# Notebook: a helical minibinder on bacterial GreA

The surface under study is helical and strongly patterned. Basic side chains line much of it, a few acidic ones sit toward one end, and greasy leucines and isoleucines lie between them, with small polar residues alongside. A binder here has to match charges and also cover grease. The target is GreA, a bacterial transcription elongation factor that helps stalled RNA polymerase resume work. The binder is a minibinder whose helices 2 and 3 make the contacts. All structures here are models, and whether each mutation strengthens or weakens binding is a computed prediction that no experiment has checked.

Target sequence (GreA): MQEQILLTVSGHEKIKKELQDLKNRRLKISQRIKTAREFGDLSENSEYEDAKNEQSFVEGRILELEEMLRRAKVLTKNGTDKVELGSTVILKIDGQSPEYTIVGASESDPGTGKISVDSPLGHSLMGCAKGEEVEILTPNGKMACEVVAIK

Starting binder sequence: DDKELIEFLKAYAKKMQKKEGLTEDDYELIVDIVEERLKLIKEILKKKGLEGKVTEEDMKEIIAKYVDDVVKEILEMKAENQ

Co-folded model of the target and the binder:
């Protein structure tokens, strides 16, 4: 039974980098093995045995990492499907897709897209999931918007 | 058994070497890498009690996939060094 492995973006990138480094290393190890074979008596060749041992380790690690990547599900920053303090949300309003970051009242700066969790819009968005419709109050009345993405 | 799988590996790797214009050194690298992978896979299958559930044809398909992957890795590495 295969279960998904949950990774942050950073964790996923680290695994990909390690995998690529190991793949580069595997090619060099195989060349060492070839060179060691050309010297004859392999049963007493410590370089051959060292290279074969390293090959086994590297191939085993590559297999592990390939399986981890195959099972991986990459989480967005903050790792949740729901709006929370510190979340950046993309909304769909009247054919536009504005982006807001939910912050504390002291950090509010509507001109840069930072809205207070205590504001009507911030309060209405808290706990919302992707795809959820939210009613907001504007100076021109109530408007419906949709949560398109949570970052 | 192992002899037949190894003969298949060498034949398939040689085919891919010629198809992609790889060197004899590249061919030898492919064979060495995939042989070690096969050894590890067989050990895993033995530990899980699955040896009898994987046919020779299944193993040949696995070998072909691994060879294709290693060939791709070699080609990508040569492209990066250009």
């Amino acid at each position: 039974m295969q279960e998904q492995i949950l990774l942050t973006v950073s964790g996923h990138e680290k695994i990909k980098k390690e995998l690529q480094d190991l793949k580069n290393r595997r090619l060099k190890i195989s060349q060492r093995i070839k060179t060691a074979r050309e010297f004859g008596d392999l049963s007493e060749n410590s370089e051959y045995e060292d290279a074969k041992n390293e090959q086994s380790f590297v191939e085993g690690r590559i297999l592990e990492l390939e399986e981890m990547l195959r099972r991986a599900k990459v989480l967005t920053k903050n790792g949740t499907d729901k709006v929370e303090l510190g979340s950046t949300v993309i909304l769909k309003i009247d054919g536009q897709s504005p982006e807001y970051t939910i912050v504390g009242a002291s950090e509010s700066d509507p001109g840069t897209g930072k809205i207070s969790v205590d504001s009507p819009l911030g309060h209405s968005l808290m706990g919302c999931a992707k795809g959820e419709e939210v009613e907001i109050l504007t100076p021109n009345g109530k408007m419906a918007c949709e949560v398109v993405a949570i970052k | 058994d192992d002899k037949e799988l190894i003969e298949f590996l060498k034949a398939y790797a040689k085919k891919m070497q010629k198809k992609e214009g790889l060197t004899e050194d590249d061919y030898e690298l492919i064979v060495d890498i995939v042989e070690e992978r096969l050894k590890l896979i067989k050990e895993i299958l033995k530990k899980k009690g699955l040896e009898g559930k994987v046919t020779e044809e299944d193993m040949k398909e696995i070998i072909a996939k691994y060879v294709d992957d290693v060939v791709k890795e070699i080609l990508e590495m040569k492209a990066e060094n250009q």

On the target, the basic residues include K23, R26, K34, R37 and K52, the acidic ones E59 and E66, and the greasy ones L27, I33 and L63. In the starting model, binder helix 2 runs from D25 past I33 to I41 across most of this surface, while E73 and M77 on helix 3 reach K23, R26 and L27. Each step below mutates the reference, meaning the best design so far.

## 1. D25N and D32N

Both mutations are on binder helix 2, and both replace an acid with its neutral amide. D25 forms a salt bridge with the target's K34, and D32 forms one with the target's R37.

Computed binding goes up, and the pair becomes the new reference. N25 now hydrogen-bonds to Q31 and K34 and lies against K34. N32 hydrogen-bonds to S30 and Q55 and touches I33. A plausible reason is that amides suit these polar neighbors well enough to repay the lost charge pairs. The two mutations arrive together, so neither can be credited alone.

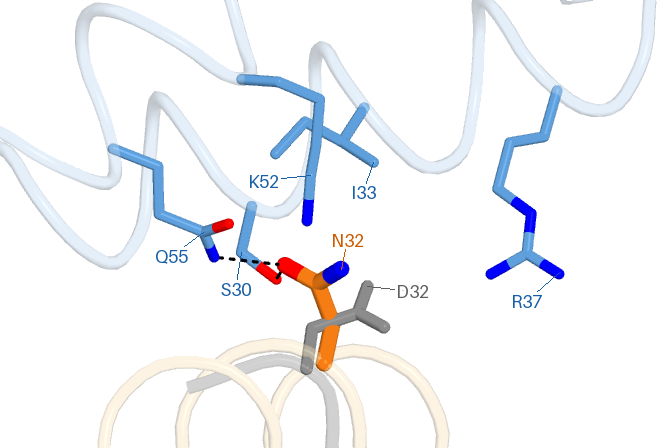
Close-up of D32N, old side chain gray and new one orange, with the target's S30, I33, R37, K52 and Q55 in blue. In every panel, a dashed line is a polar contact in that particular model; the description keeps to bonds found in a majority of the models.

## 2. I33H

I33 sits mid-helix 2 on the binder, its greasy side chain resting on the target's R26, L27 and S30. The mutation puts a histidine there.

Computed binding falls sharply, and the reference stays. The model no longer gives a dependable placement for the complex, so there are no new contacts to read. Histidine is more polar than isoleucine, and that probably suits the contact with L27 poorly.

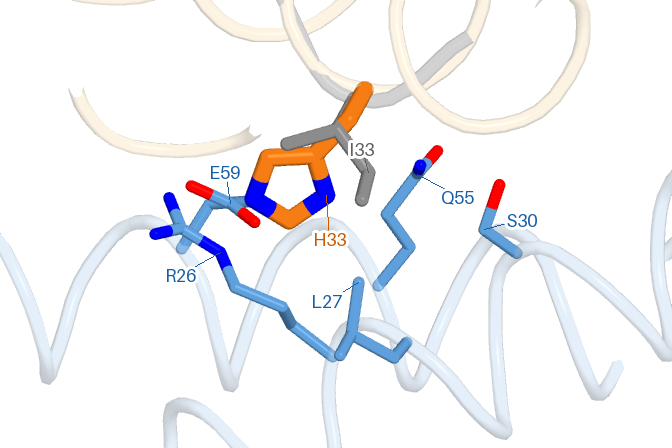
Close-up of I33H, the variant laid onto the earlier design's pose, with the target's R26, L27, S30, Q55 and E59.

## 3. I41Q and E73R

Binder residue I41, near the end of helix 2, covers the target's L63. On helix 3, the binder's E73 touches K23 and forms salt bridges with K23 and R26. The step makes the first polar and turns the second from negative to positive.

The prediction is a steep drop in binding, with no trustworthy interface, and neither mutation is kept. Arginine at 73 would face two basic target residues, a likely source of repulsion. Glutamine at 41 may add to the harm, and this step cannot divide the blame.

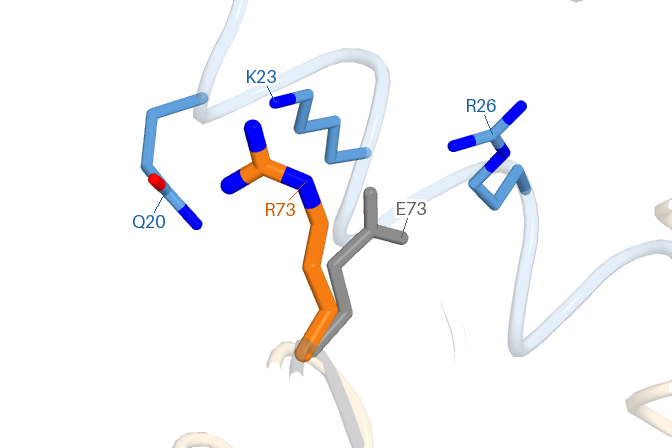
Close-up of E73R, the variant laid onto the earlier design's pose, with the target's Q20, K23 and R26.

## 4. R37I

The binder's R37, on helix 2, forms salt bridges with the target's E59 and E66 and also lies against L63. It has one awkward neighbor, the target's R26, which carries the same charge. Isoleucine keeps some grease and drops the charge.

Computed binding goes down by a large margin, so R37 remains in the reference. The model loses confidence in the whole arrangement. The likely reason is that isoleucine cannot pair with the two acids, and relief from R26 does not make up for it.

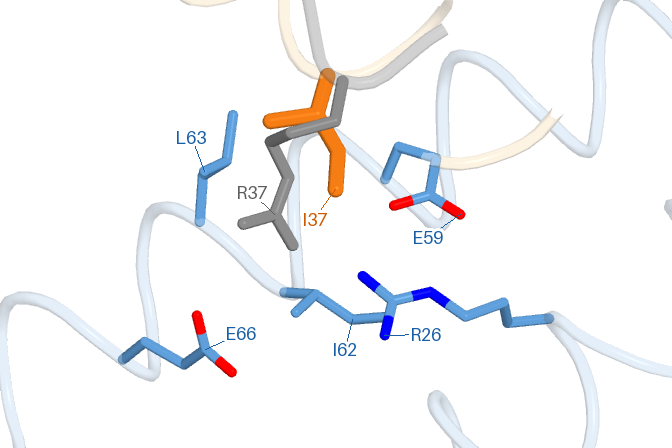
Close-up of R37I, with the target's R26, E59, I62, L63 and E66.

## 5. E73D

This step returns to helix 3 of the binder, where E73 touches the target's K23 and pairs with K23 and R26. Aspartate has the same charge on a shorter side chain.

Computed binding goes up, and D73 joins the reference. The listed contacts are unchanged: D73 still touches K23 and still forms salt bridges with K23 and R26. They show that the charge match survives, but they don't explain why the shorter acid does better.

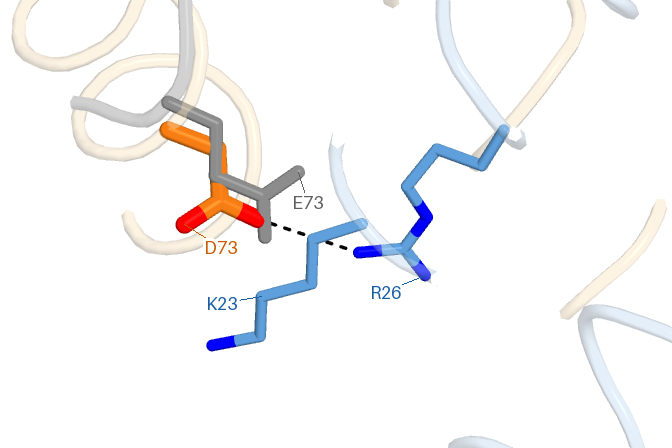
Close-up of E73D, with the target's K23 and R26.

## 6. I33V and R37L

Two helix 2 positions change together. The binder's I33 covers R26, L27 and S30 of the target, and valine trims it slightly. The binder's R37 pairs with E59 and E66 and touches L63, and leucine removes its charge.

Predicted binding drops a long way, no reliable pose emerges, and the reference is unchanged. Leucine, like the isoleucine of step 4, cannot form salt bridges with the acids, which is probably a large part of the loss. What the valine contributes remains unknown.

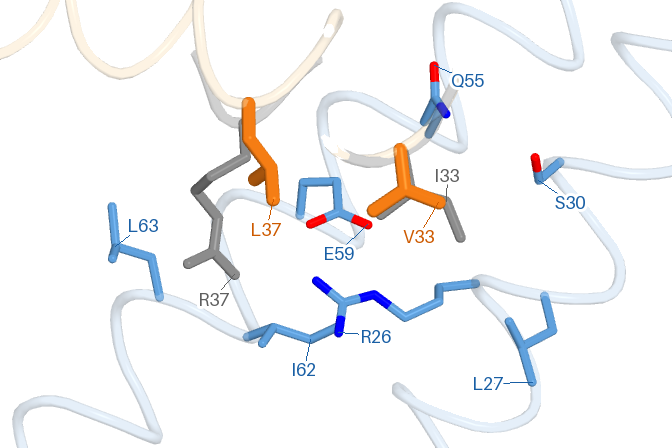
Close-up of R37L and I33V, the variant laid onto the earlier design's pose, with the target's R26, L27, S30, Q55, E59, I62 and L63.

## 7. M77T

M77 lies toward the end of binder helix 3, where it rests on the target's L27. Threonine is shorter and more polar.

Computed binding goes down, though less drastically than in the steepest drops so far, and M77 stays. T77 still touches L27. The contact survives in name, but threonine probably covers less of the leucine with grease.

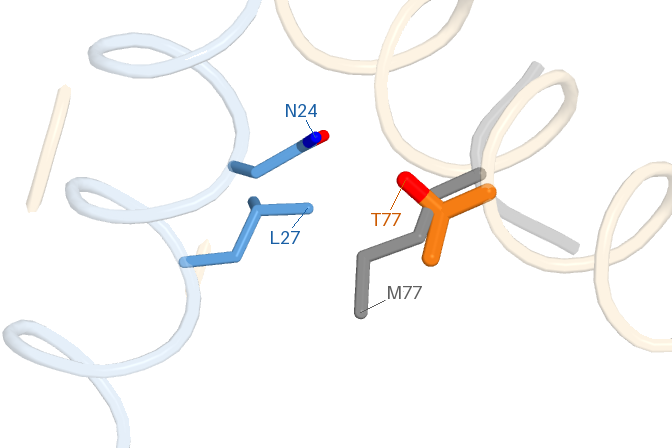
Close-up of M77T, with the target's N24 and L27.

## 8. E28L and I33V

The binder's E28, on helix 2, lies against the target's K34 and forms a salt bridge with it, but it also sits near E38, another acid. Leucine removes the charge. Alongside it, I33 again becomes valine where it covers R26, L27 and S30.

Computed binding falls far below the reference, which carries on unchanged. With no dependable pose, the contacts cannot explain the result. Valine offers less greasy surface at 33, and leucine gives up the pairing with K34. Either could matter, and the step does not separate them.

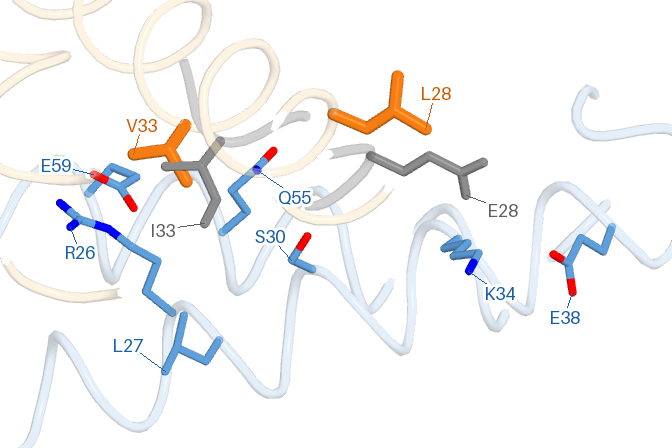
Close-up of I33V and E28L, with the target's R26, L27, S30, K34, E38, Q55 and E59.

## 9. L29T and I74M

On binder helix 2, L29 touches the target's S30 and Q31, and its backbone hydrogen-bonds to S30. On helix 3, I74 rests on L27. The mutations bring in a small polar residue at 29 and a longer greasy one at 74.

Computed binding stays about level, and the reference keeps L29 and I74. T29 touches S30 and hydrogen-bonds to Q31, while M74 still covers L27. Perhaps the new hydrogen bond offsets the lost grease at 29, though opposing effects from the two mutations could also cancel.

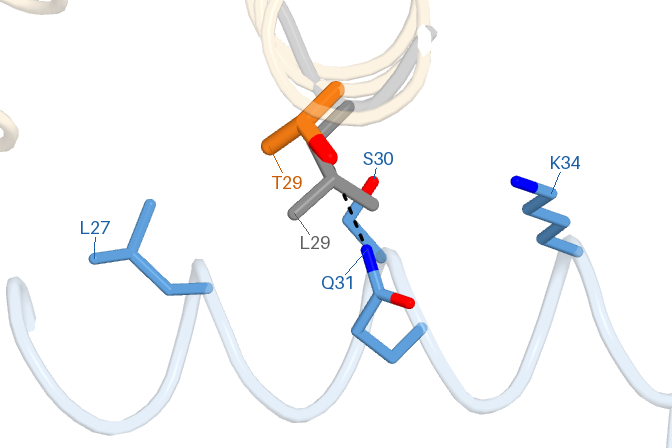
Close-up of L29T, with the target's L27, S30, Q31 and K34.

## 10. E28W

E28 is mutated alone this time. It still pairs with the target's K34 and still has E38 close by. Tryptophan replaces the acid with a large aromatic side chain.

Up goes computed binding, and W28 enters the reference. It covers I33, K34 and R37 of the target. Elsewhere, the backbone hydrogen bond from L29 to S30 and the salt bridge from E36 to K52 disappear, and the binder's D69 now sits near the like-charged E66. The broad contact made by a large aromatic is the probable gain, enough to outweigh these losses.

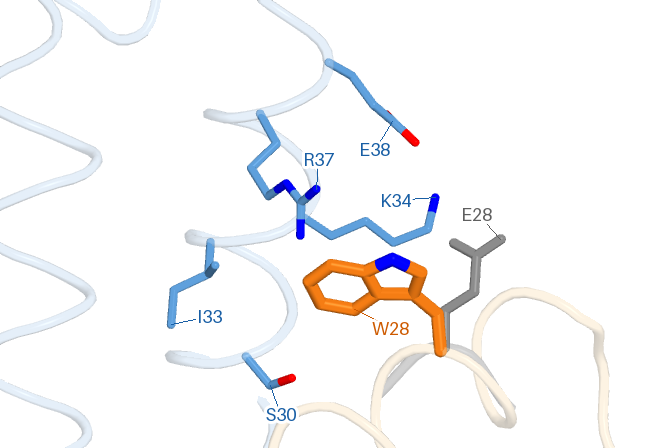
Close-up of E28W, with the target's S30, I33, K34, R37 and E38.

## 11. I74V

I74 on binder helix 3 rests on the target's L27. Valine is slightly smaller and just as free of charge.

Computed binding hardly moves, and I74 is retained. V74 still covers L27, and the backbone hydrogen bond from L29 to S30 returns. One greasy side chain replaces another of similar size, so a small effect is unsurprising.

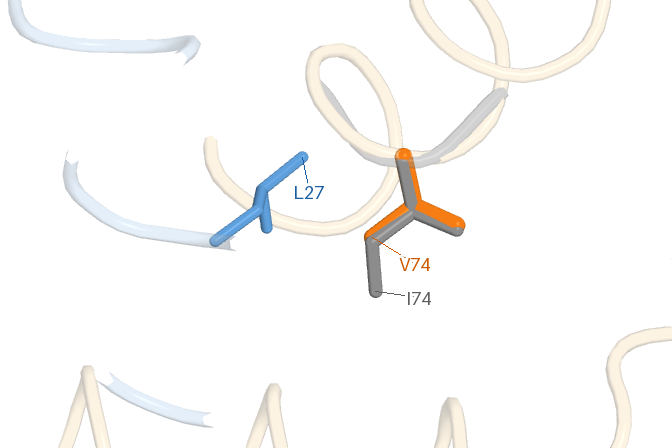
Close-up of I74V, with the target's L27.

## 12. N25T and I33Y

The binder's N25 hydrogen-bonds to Q31 and K34 of the target and touches K34. Its I33 covers R26, L27 and S30. Threonine takes the first position and tyrosine the second.

A severe loss of binding is predicted, without a credible pose, and neither mutation is carried forward. Tyrosine is bulkier than isoleucine and has a polar hydroxyl, so it may fit badly at 33. Threonine also lacks the amide of N25, and its share is unresolved.

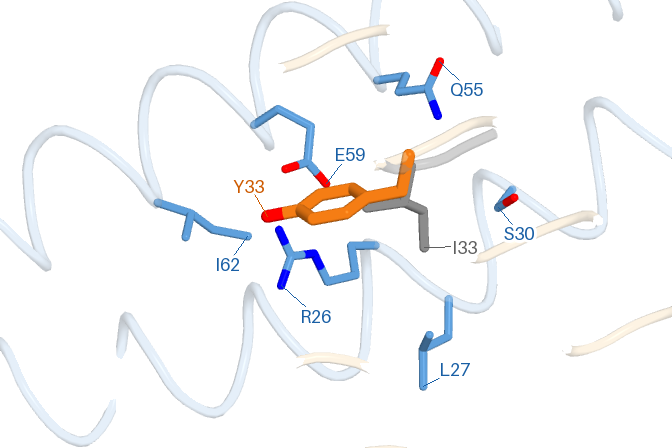
Close-up of I33Y, the variant laid onto the earlier design's pose, with the target's R26, L27, S30, Q55, E59 and I62.

## 13. N25Y

Here N25 changes alone, from a compact amide that hydrogen-bonds to the target's Q31 and K34 into a large aromatic residue.

Computed binding falls steeply, and N25 stays in the reference. Y25 keeps the hydrogen bond to Q31 and the contact with K34 but loses the hydrogen bond to K34. Nearby, W28 lets go of R37 and touches S30, while L29 leaves S30 and Q31 for L27. The bulk of tyrosine probably disturbs these neighbors.

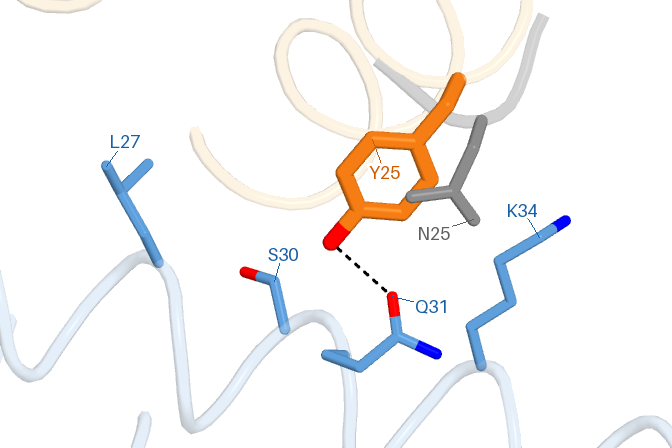
Close-up of N25Y, with the target's L27, S30, Q31 and K34.

## 14. L40E

L40, on binder helix 2, lies against the target's E59. The mutation swaps its greasy side chain for an acid.

Computed binding goes down sharply, so L40 is kept. E40 hydrogen-bonds to S56 and touches L63, but these contacts do not rescue the design. Adding a negative charge near E59 is likely to cause repulsion.

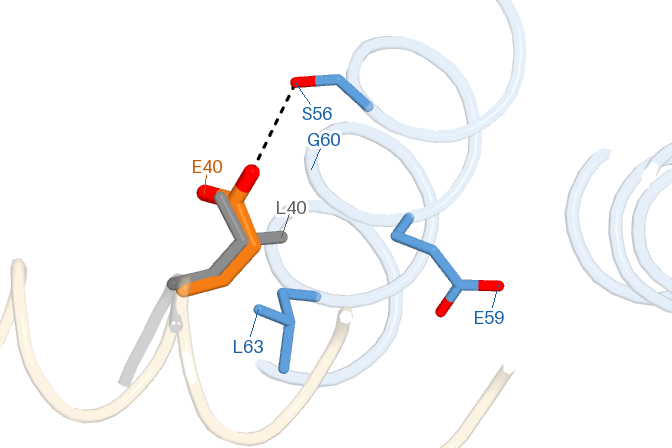
Close-up of L40E, with the target's S56, E59, G60 and L63.

## 15. I41V

The binder's I41 covers the target's L63 near the end of helix 2. Valine shortens it a little.

No real change in computed binding follows, and I41 remains. V41 still covers L63. Around it, E36 regains its salt bridge with K52 while R37 loses the one with E59. Valine is still greasy, which probably explains why the swap is tolerated.

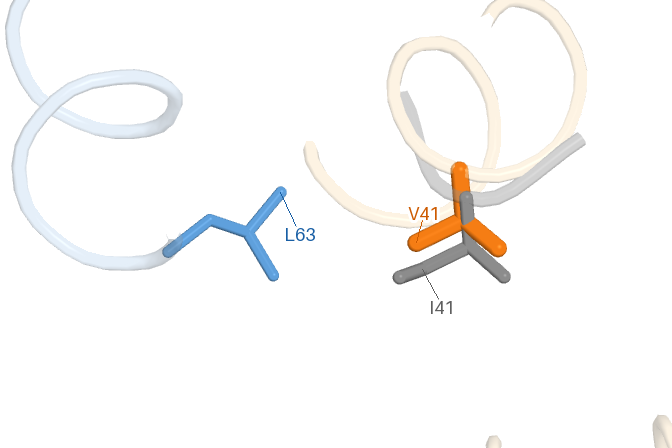
Close-up of I41V, with the target's L63.

## 16. E36K and V70F

The binder's E36, on helix 2, touches Q55, S56 and E59 of the target and hydrogen-bonds to S56. V70, on helix 3, makes only slight contact with R26 and L27. Lysine reverses the charge at 36, and phenylalanine adds bulk at 70.

Computed binding collapses, the pose becomes unreliable, and the reference stands. Lysine would bring a positive charge toward K52, a plausible problem, but the larger side chain at 70 could be equally to blame.

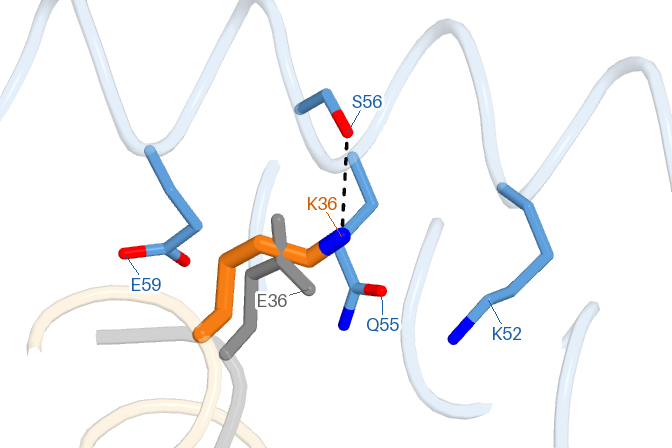
Close-up of E36K, with the target's K52, Q55, S56 and E59.

## The final design

The best design is the one reached at step 10, carrying D25N, D32N, E73D and E28W. Its computed binding is far above that of the starting binder, and its modelled interface is confident.

Final binder sequence: DDKELIEFLKAYAKKMQKKEGLTENDYWLIVNIVEERLKLIKEILKKKGLEGKVTEEDMKEIIAKYVDDVVKDILEMKAENQ

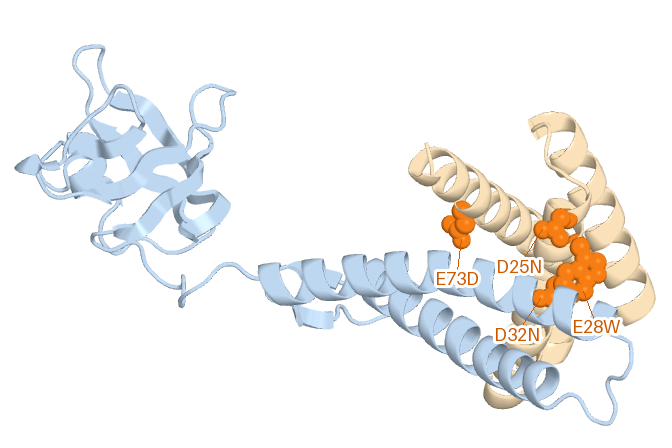
The whole final complex, target pale blue and binder pale orange, with side chains that differ from the start shown as orange spheres.

## What this target wants from a binder

The predictions favor a helix 2 that alternates polar, greasy and charged contacts. At 25, a compact amide facing Q31 and K34 is favored over tyrosine. At 28, tryptophan spread over I33, K34 and R37 beats glutamate. Leucine there remains an open question, since it was tried only together with I33V. Asparagine at 32 belongs to a favorable pair, so its own share is unknown.

Position 33 appears to want isoleucine over R26, L27 and S30. Histidine alone is strongly disfavored, while valine and tyrosine failed only in company. At 37, arginine looks essential for pairing with E59 and E66, as isoleucine alone costs a great deal. Position 40 should avoid an acid beside E59. Position 41 accepts isoleucine or valine over L63, and glutamine is doubtful. Keeping glutamate at 36 is the cautious choice, though lysine was never tested alone.

On helix 3, position 73 wants a negative charge facing K23 and R26, with aspartate favored over glutamate. Greasy residues suit L27: isoleucine or valine at 74, and methionine rather than threonine at 77. The broad lesson is to match the charges, keep the grease covered, and add bulk only where the surface has room for it.